# Variants of a minibinder against a TfoX N-terminal domain-containing protein

Target, a TfoX N-terminal domain-containing protein from Actinomycetota: MMPKVSEEAIAEYDAVAAGLESAGVVRGSMFGMPCLKTGKKVLAGMFGDAMTFKLPPEPREKALALPGVEAFDPGMGRPMKEWVVIPLTQSAVWPDYAAEALEYVAG

Starting design, an 86-residue minibinder: SKLYTLVQAAFMLYMRFETEGGELPKEDMEELDRMGERVLREGDERVFRRAFRLLVRLMRKNPGYTREVREYERRVRRKIRRLLGN

This is the structural model for those sequences.
């Protein structure tokens, strides 16, 4: 059985995507994992009930200082540089970090 | 779940490939996406192995298949052996 993402996490993710629609961000999927794209580039995605974001150093360090935020490590014992995981409990900051990720990836 | 972890590892391998300038045709990416969705929905190890073999085969034909991508691929293969047994 695949893990089930809560309705709250889906709703908060959808709100993030909607807030960036006018900036050209679209919903996509990669290997069955929901993600947000600008052009062909992935800027963020769902990870269980959390979201992942690709961030430059300063916003990344600020995110990592928040409770429950961690560097993204897909079980390889080495975190992916530039990627953080922000849990649902911090979803209030998701829109801000999605905007930071968009600026970083687009720019 | 170990298959969820492996799908994420494959996703990150592709992201490294893309960072190195790699790009796969849209139809191939759509097929890999459908296979990944099936792995996550059904927990089917055989589908994961098939998807991973397809991903690697497609990447190897591409100039983005650099030494850095090969290093990530080796790490994913080690994780496959650890989690799925070989």
């Amino acid at each position: 059985m695949m893990p089930k993402v809560s309705e709250e996490a889906i709703a908060e993710y959808d709100a993030v995507a909607a807030g960036l629609e006018s900036a050209g961000v679209v919903r996509g999927s990669m290997f069955g994992m929901p993600c947000l794209k600008t052009g062909k580039k992935v800027l963020a995605g769902m990870f269980g009930d959390a979201m992942t974001f690709k961030l430059p150093p300063e916003p990344r360090e600020k995110a990592l200082a928040l409770p429950g935020v961690e560097a993204f490590d897909p079980g390889m014992g080495r975190p992916m540089k530039e990627w953080v995981v922000i849990p649902l409990t911090q979803s209030a900051v998701w829109p801000d970090y999605a905007a930071e990720a968009l600026e970083y990836v687009a720019g | 779940s170990k298959l969820y972890t492996l799908v994420q590892a494959a996703f990150m391998l592709y992201m490294r490939f893309e960072t190195e300038g790699g790009e796969l045709p849209k139809e191939d990416m759509e097929e890999l996406d459908r296979m990944g969705e099936r792995v996550l929905r059904e927990g089917d190890e055989r589908v994961f192995r098939r998807a991973f073999r397809l991903l690697v085969r497609l990447m190897r034909k591409n100039p983005g298949y650099t030494r850095e991508v090969r290093e990530y691929e080796r790490r994913v293969r080690r994780k496959i052996r650890r989690l799925l047994g070989n």

The site has two largely hydrophobic patches. Binder helices 1, 2 and 3 meet the target's strand-and-loop segment from Ser29 to Met33, while helices 1 and 4 reach its loop carrying Phe72, Pro74, Met76 and Met80. All structures and binding effects here are model predictions, and experiments might show otherwise.

## 1. p.Glu18Arg + p.Leu55Ile

Binder Glu18 grazes target Lys40 and Lys41, and binder Leu55 rests against target Phe31. Computed binding goes down relative to the starting design. Ile55 keeps its contact, while Arg18 only brushes target Met30 and Lys40. Positive charge near the lysines may be unfavorable, although neither mutation is tested alone.

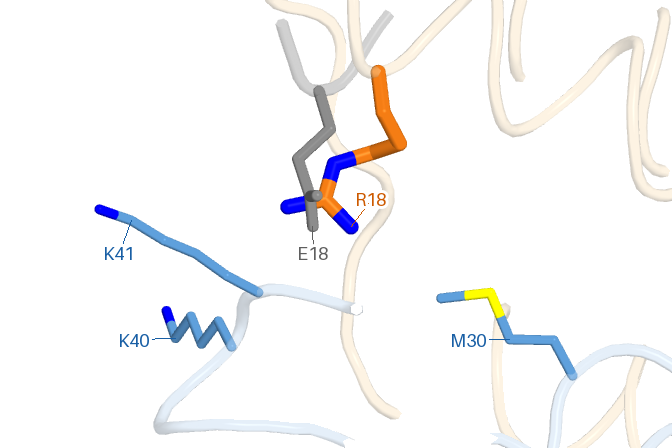
Binder p.Glu18Arg, with the old side chain in gray, the new one in orange, and target Met30, Lys40 and Lys41 in blue. Throughout, dashed lines are the polar contacts of just the one model drawn; a bond that most other predictions lack is treated as absent in the text.

## 2. p.Gly36Phe + p.Arg75Lys

Binder Gly36, in helix 2, scarcely reaches target Phe31 and Gly32. Arg75, in helix 4, lies against target Met76, near the like-charged Arg78. Predicted binding is about the same. Phe36 meets target Phe31 and Lys75 retains Met76, but binder Tyr4 and Val7 lose target Met33, possibly offsetting the added packing.

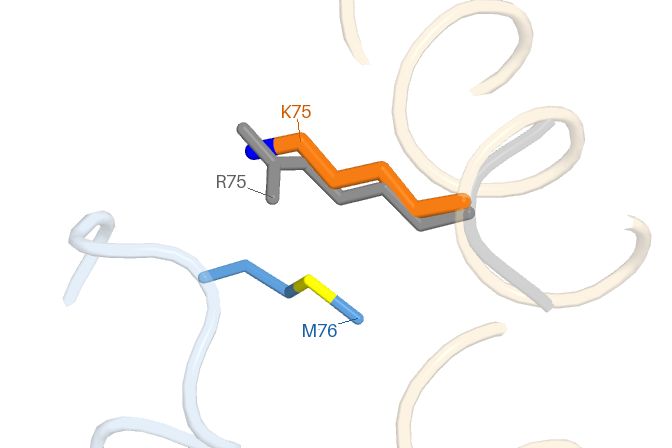
Binder p.Arg75Lys beside target Met76, with the old binder overlaid on the new pose.

## 3. p.Thr5Ala + p.Arg75Gln

Binder Thr5, in helix 1, has no stable target contact, whereas Arg75 touches target Met76. Computed binding holds level. Gln75 still reaches Met76, suggesting that this contact needs no positive charge.

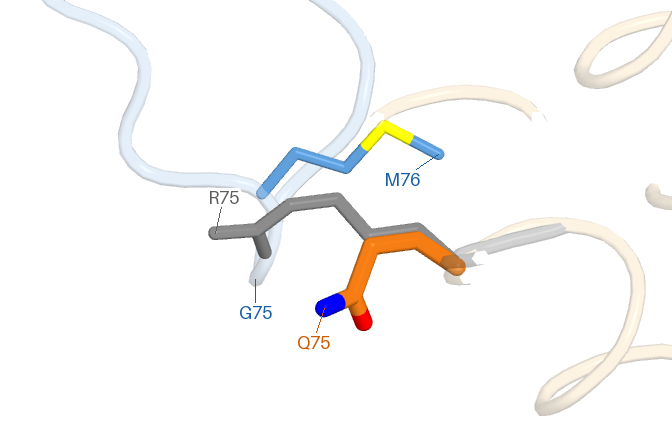
Binder p.Arg75Gln near target Gly75 and Met76, with the old binder overlaid on the new pose.

## 4. p.Asp33Arg + p.Val76Ala

Binder Asp33, in helix 2, hydrogen-bonds to target Ser29 and the backbone of Phe31 and Gly32. Binder Val76 grazes target Met76. The result is a predicted loss. Ala76 remains marginal, and Arg33 touches target Ser29 without any of those hydrogen bonds. Removing a compact carboxylate, well suited to backbone NH groups, is the likelier cause.

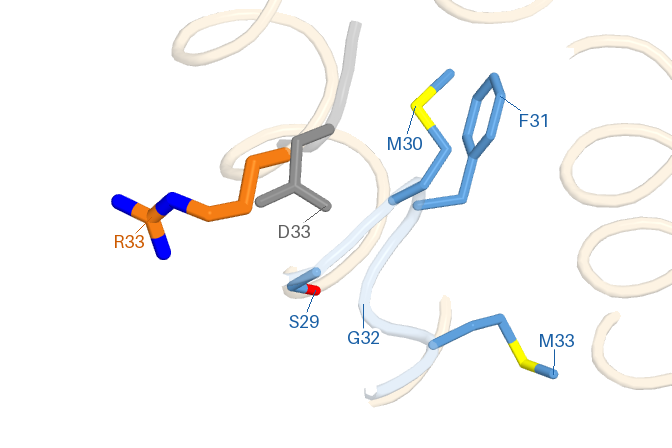
Binder p.Asp33Arg against target Ser29 to Met33.

## 5. p.Tyr4Phe

Early in helix 1, binder Tyr4 lies against target Pro3 and Met33. Removing its hydroxyl leaves computed binding essentially unchanged. Phe4 contacts target Met2, Pro3 and Gly48, so the ring alone seems sufficient here.

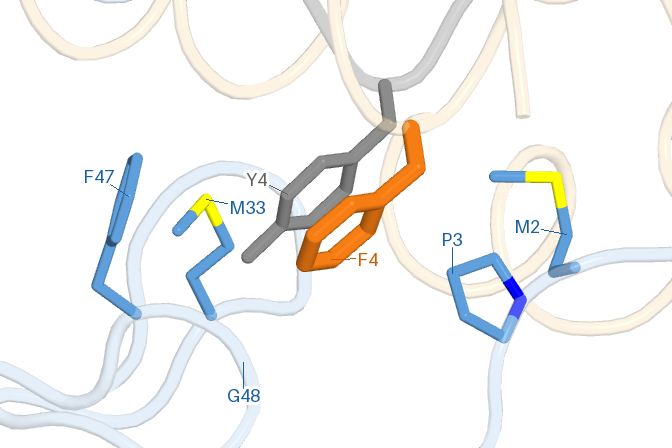
Binder p.Tyr4Phe among target Met2, Pro3, Met33, Phe47 and Gly48.

## 6. p.Leu40Ile

Binder Leu40, in helix 2, contacts target Met2 and Gly32. Neither a gain nor a loss is predicted. Ile40 keeps both partners, which apparently tolerate either branching pattern.

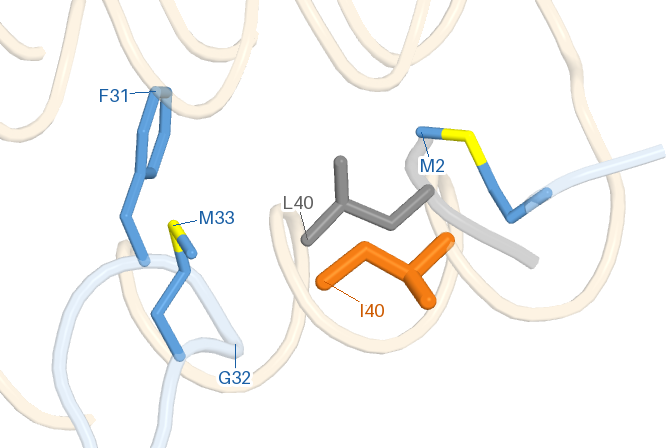
Binder p.Leu40Ile beside target Met2, Phe31, Gly32 and Met33.

## 7. p.Met29Gln + p.Leu40Ile

In binder helix 2, Met29 touches target Met30, and Leu40 touches target Met2 and Gly32. Computed binding stays about level. Ile40 retains only Gly32, while Gln29 still meets Met30, perhaps because glutamine has a reach similar to methionine's.

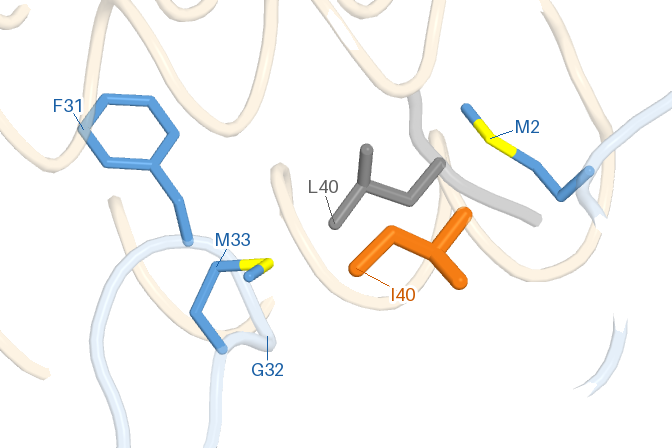
The p.Leu40Ile mutation of this pair, with target Met2 and Phe31 to Met33.

## 8. p.Leu32Phe + p.Arg75His

Binder Leu32, in helix 2, sits against target Phe31, and binder Arg75 against target Met76. Computed binding goes down. Both replacements keep those partners, but binder Tyr72 trades target Met80 for Pro74, and binder Lys79 loses Met76. Crowding at Phe31 or a poorer fit of helix 4 could be responsible.

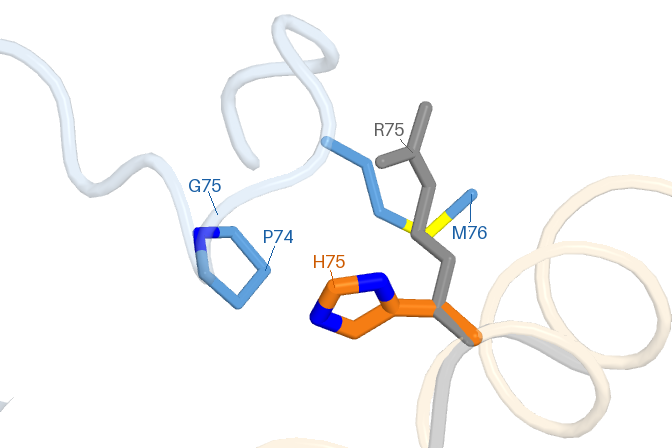
Binder p.Arg75His near target Pro74, Gly75 and Met76, with the old binder overlaid on the new pose.

## 9. p.Phe11Ile + p.Leu55Phe

Binder Phe11, in helix 1, covers target Met30 and Phe31, and Leu55 reaches Phe31 from binder helix 3. Predicted binding hardly moves. Both replacements keep these contacts, and Ile11 adds target Met33. Position 11 may not need a ring, although the larger Phe55 could be compensating.

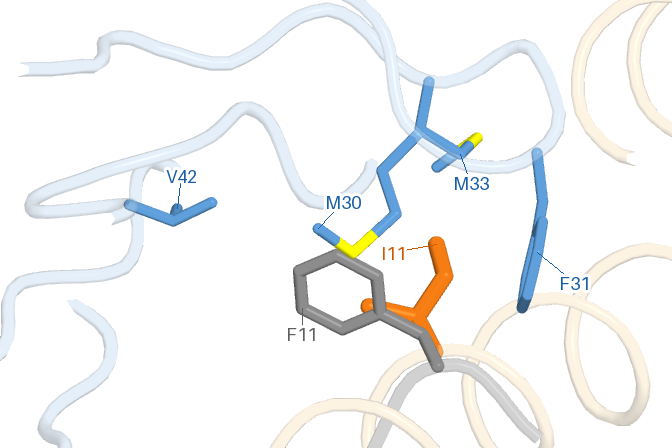
Binder p.Phe11Ile with target Met30, Phe31, Met33 and Val42.

## 10. p.Tyr72Leu

Binder Tyr72, in helix 4, leans on target Met80. There is no appreciable change in computed binding. Leu72 makes no lasting target contact, suggesting that the tyrosine contributes little in this background.

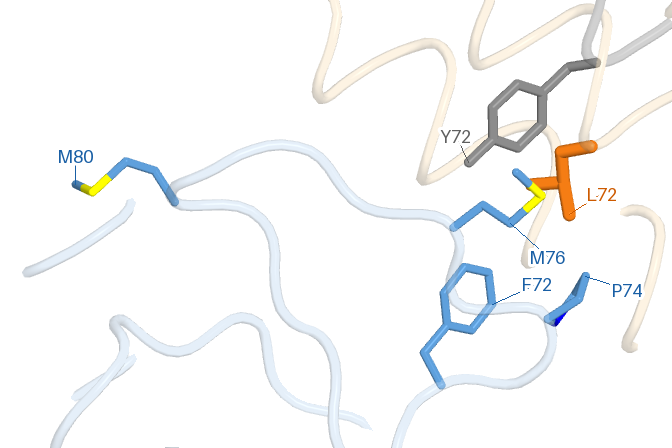
Binder p.Tyr72Leu with target Phe72, Pro74, Met76 and Met80.

## 11. p.Ala9Ser + p.Phe11Val

Binder Ala9 skims target Met76, and binder Phe11 contacts target Met30 and Phe31. Computed binding is similar, so the starting design remains the best design so far. Ser9 has no stable partner, while Val11 touches target Met30, Phe31 and Met33. Binder Met15 now reaches Met30 too, possibly making up for the lost bulk.

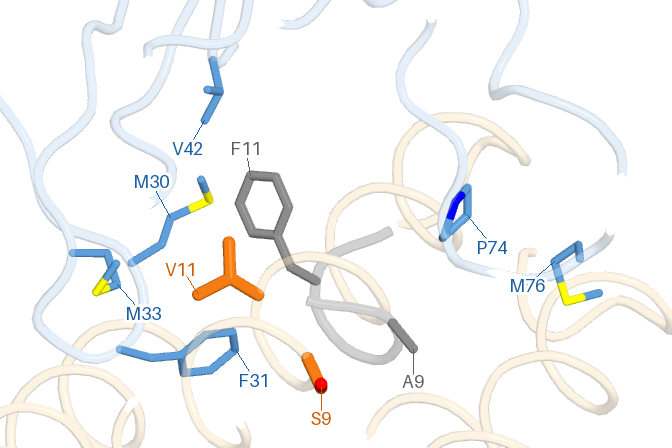
Binder p.Ala9Ser + p.Phe11Val with target Met30, Phe31, Met33, Val42, Pro74 and Met76.

## 12. p.Gly36Phe + p.Glu37Lys

Binder Gly36 and Glu37 make only glancing contact with target Phe31 and Gly32. The pair brings a predicted gain and is carried forward. Phe36 lies against Phe31 and Lys37 against Gly32, while binder Arg16 hydrogen-bonds to the backbone of target Arg78. Fuller coverage of the turn may help. Since variant 2 contains Phe36 without a predicted gain, Lys37 or the combination probably matters.

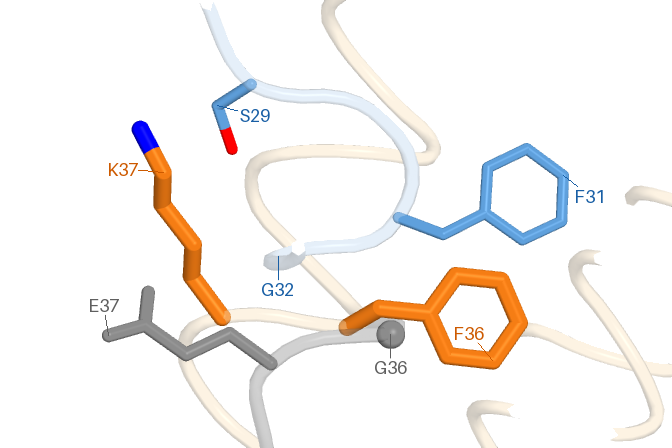
Binder p.Gly36Phe + p.Glu37Lys beside target Ser29, Phe31 and Gly32.

## 13. p.Thr19Glu + p.Lys26Glu

Binder Thr19, in helix 1, grazes target Met80, and Lys26, in helix 2, has no regular target partner. Computed binding goes up over variant 12, and both mutations stay. Glu19 rests on target Met80 and hydrogen-bonds to the Lys81 backbone, while Glu26 just reaches target Lys40. The new bond and better charge matching may both contribute.

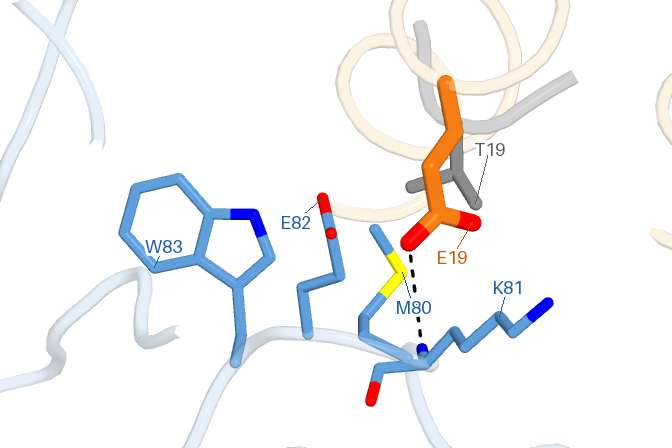
Binder p.Thr19Glu beside target Met80, Lys81, Glu82 and Trp83.

## 14. p.Phe11Leu

In the best design so far, binder Phe11 contacts target Met30, Phe31, Met33 and Phe72. Leucine gives a predicted gain and is retained. It keeps only Met30 and Phe31, but binder Tyr4, Val7 and Gln8 all regain target Met33, suggesting that helix 1 seats better. The neutral isoleucine and valine variants differ in branching, partner mutations and background, so smaller size alone may not explain this.

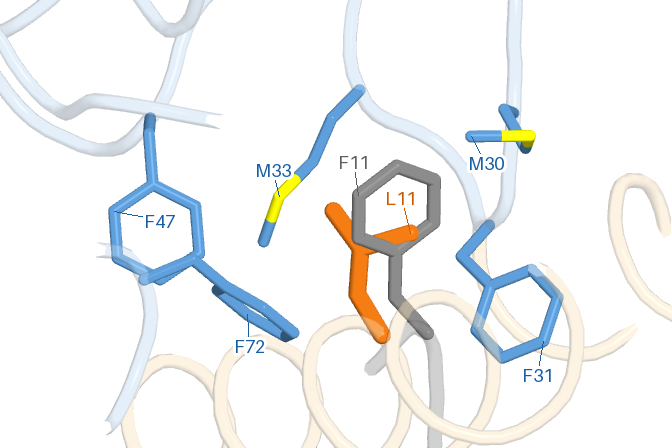
Binder p.Phe11Leu among target Met30, Phe31, Met33, Phe47 and Phe72.

## 15. p.Asp33Met + p.Glu68Trp

Binder Asp33 hydrogen-bonds to target Ser29, Phe31 and Gly32, and Glu68, in helix 4, forms a salt bridge with target Arg78. Against variant 14, computed binding goes down, and the pair is dropped. The new methionine touches target Met30 and Phe31, and the tryptophan lies on Arg78. Packing apparently cannot replace the lost polar interactions. This agrees with variant 4, although neither isolates Asp33.

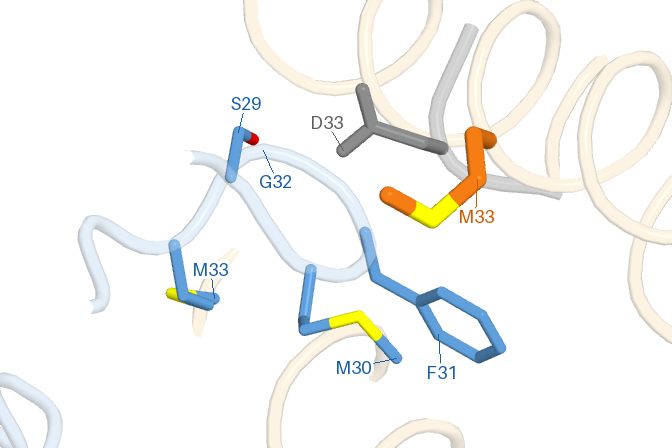
Binder p.Asp33Met against target Ser29 to Met33.

## 16. p.Glu71Arg + p.Tyr72Leu

Binder Glu71 makes no persistent target contact, and Tyr72 now only brushes target Asp73. Computed binding goes up over variant 14, and both mutations are kept. Arg71 stays off the interface, while Leu72 settles against target Pro74 and Met76. Target Arg78 switches its salt bridge from binder Glu68 to Glu19. The new hydrophobic packing may help, but leucine alone is neutral in variant 10, so Arg71 or the intervening mutations probably play a part.

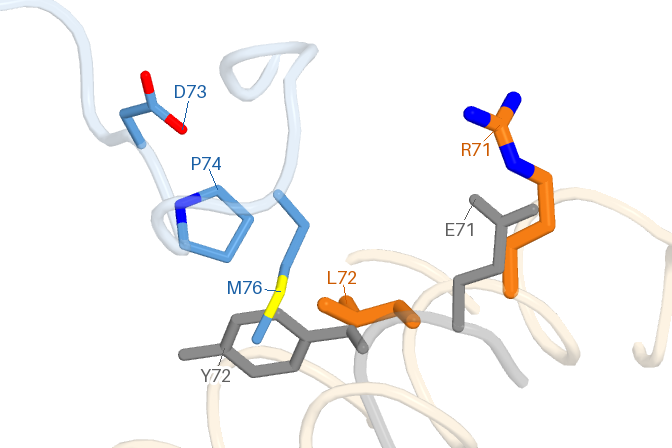
Binder p.Glu71Arg + p.Tyr72Leu with target Asp73, Pro74 and Met76.

## The final design and what the target favors

Variant 16 is the best overall, with a large predicted gain over the start. It carries p.Phe11Leu + p.Thr19Glu + p.Lys26Glu + p.Gly36Phe + p.Glu37Lys + p.Glu71Arg + p.Tyr72Leu.

Final sequence: SKLYTLVQAALMLYMRFEEEGGELPEEDMEELDRMFKRVLREGDERVFRRAFRLLVRLMRKNPGYTREVRRLERRVRRKIRRLLGN

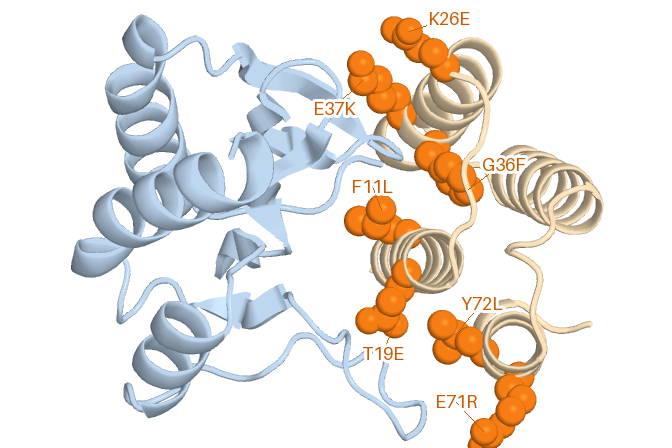
The final complex, with the target in pale blue, the binder in pale orange and side chains that differ from the start as orange spheres.

The predictions favor a hydrophobic cradle around target Phe31, formed by binder Val7, Ala10, Leu11, Tyr14, Met29, Leu32, Phe36 and Leu55. Leucine is preferred to phenylalanine at position 11, at least in the later background, and Phe36 is favored together with Lys37 over target Gly32. Alongside them, binder Asp33 supplies a short hydrogen-bond acceptor for the target's turn, while binder Tyr4, Val7 and Gln8 cover target Met33.

At the second patch, the predictions favor nonpolar side chains bordered by acidic ones. Binder Met12, Met15 and Leu72 together cover target Phe72, Pro74, Met76 and Met80. Binder Glu19 and Glu20 pair with target Arg78, and binder Arg16 and Glu19 hydrogen-bond to the loop's backbone.

Binder positions 4, 29, 40 and 75 appear to tolerate side chains of similar size. The predictions argue against replacing binder Asp33, and against p.Glu18Arg + p.Leu55Ile and p.Leu32Phe + p.Arg75His, though each of these cautions rests on paired mutations.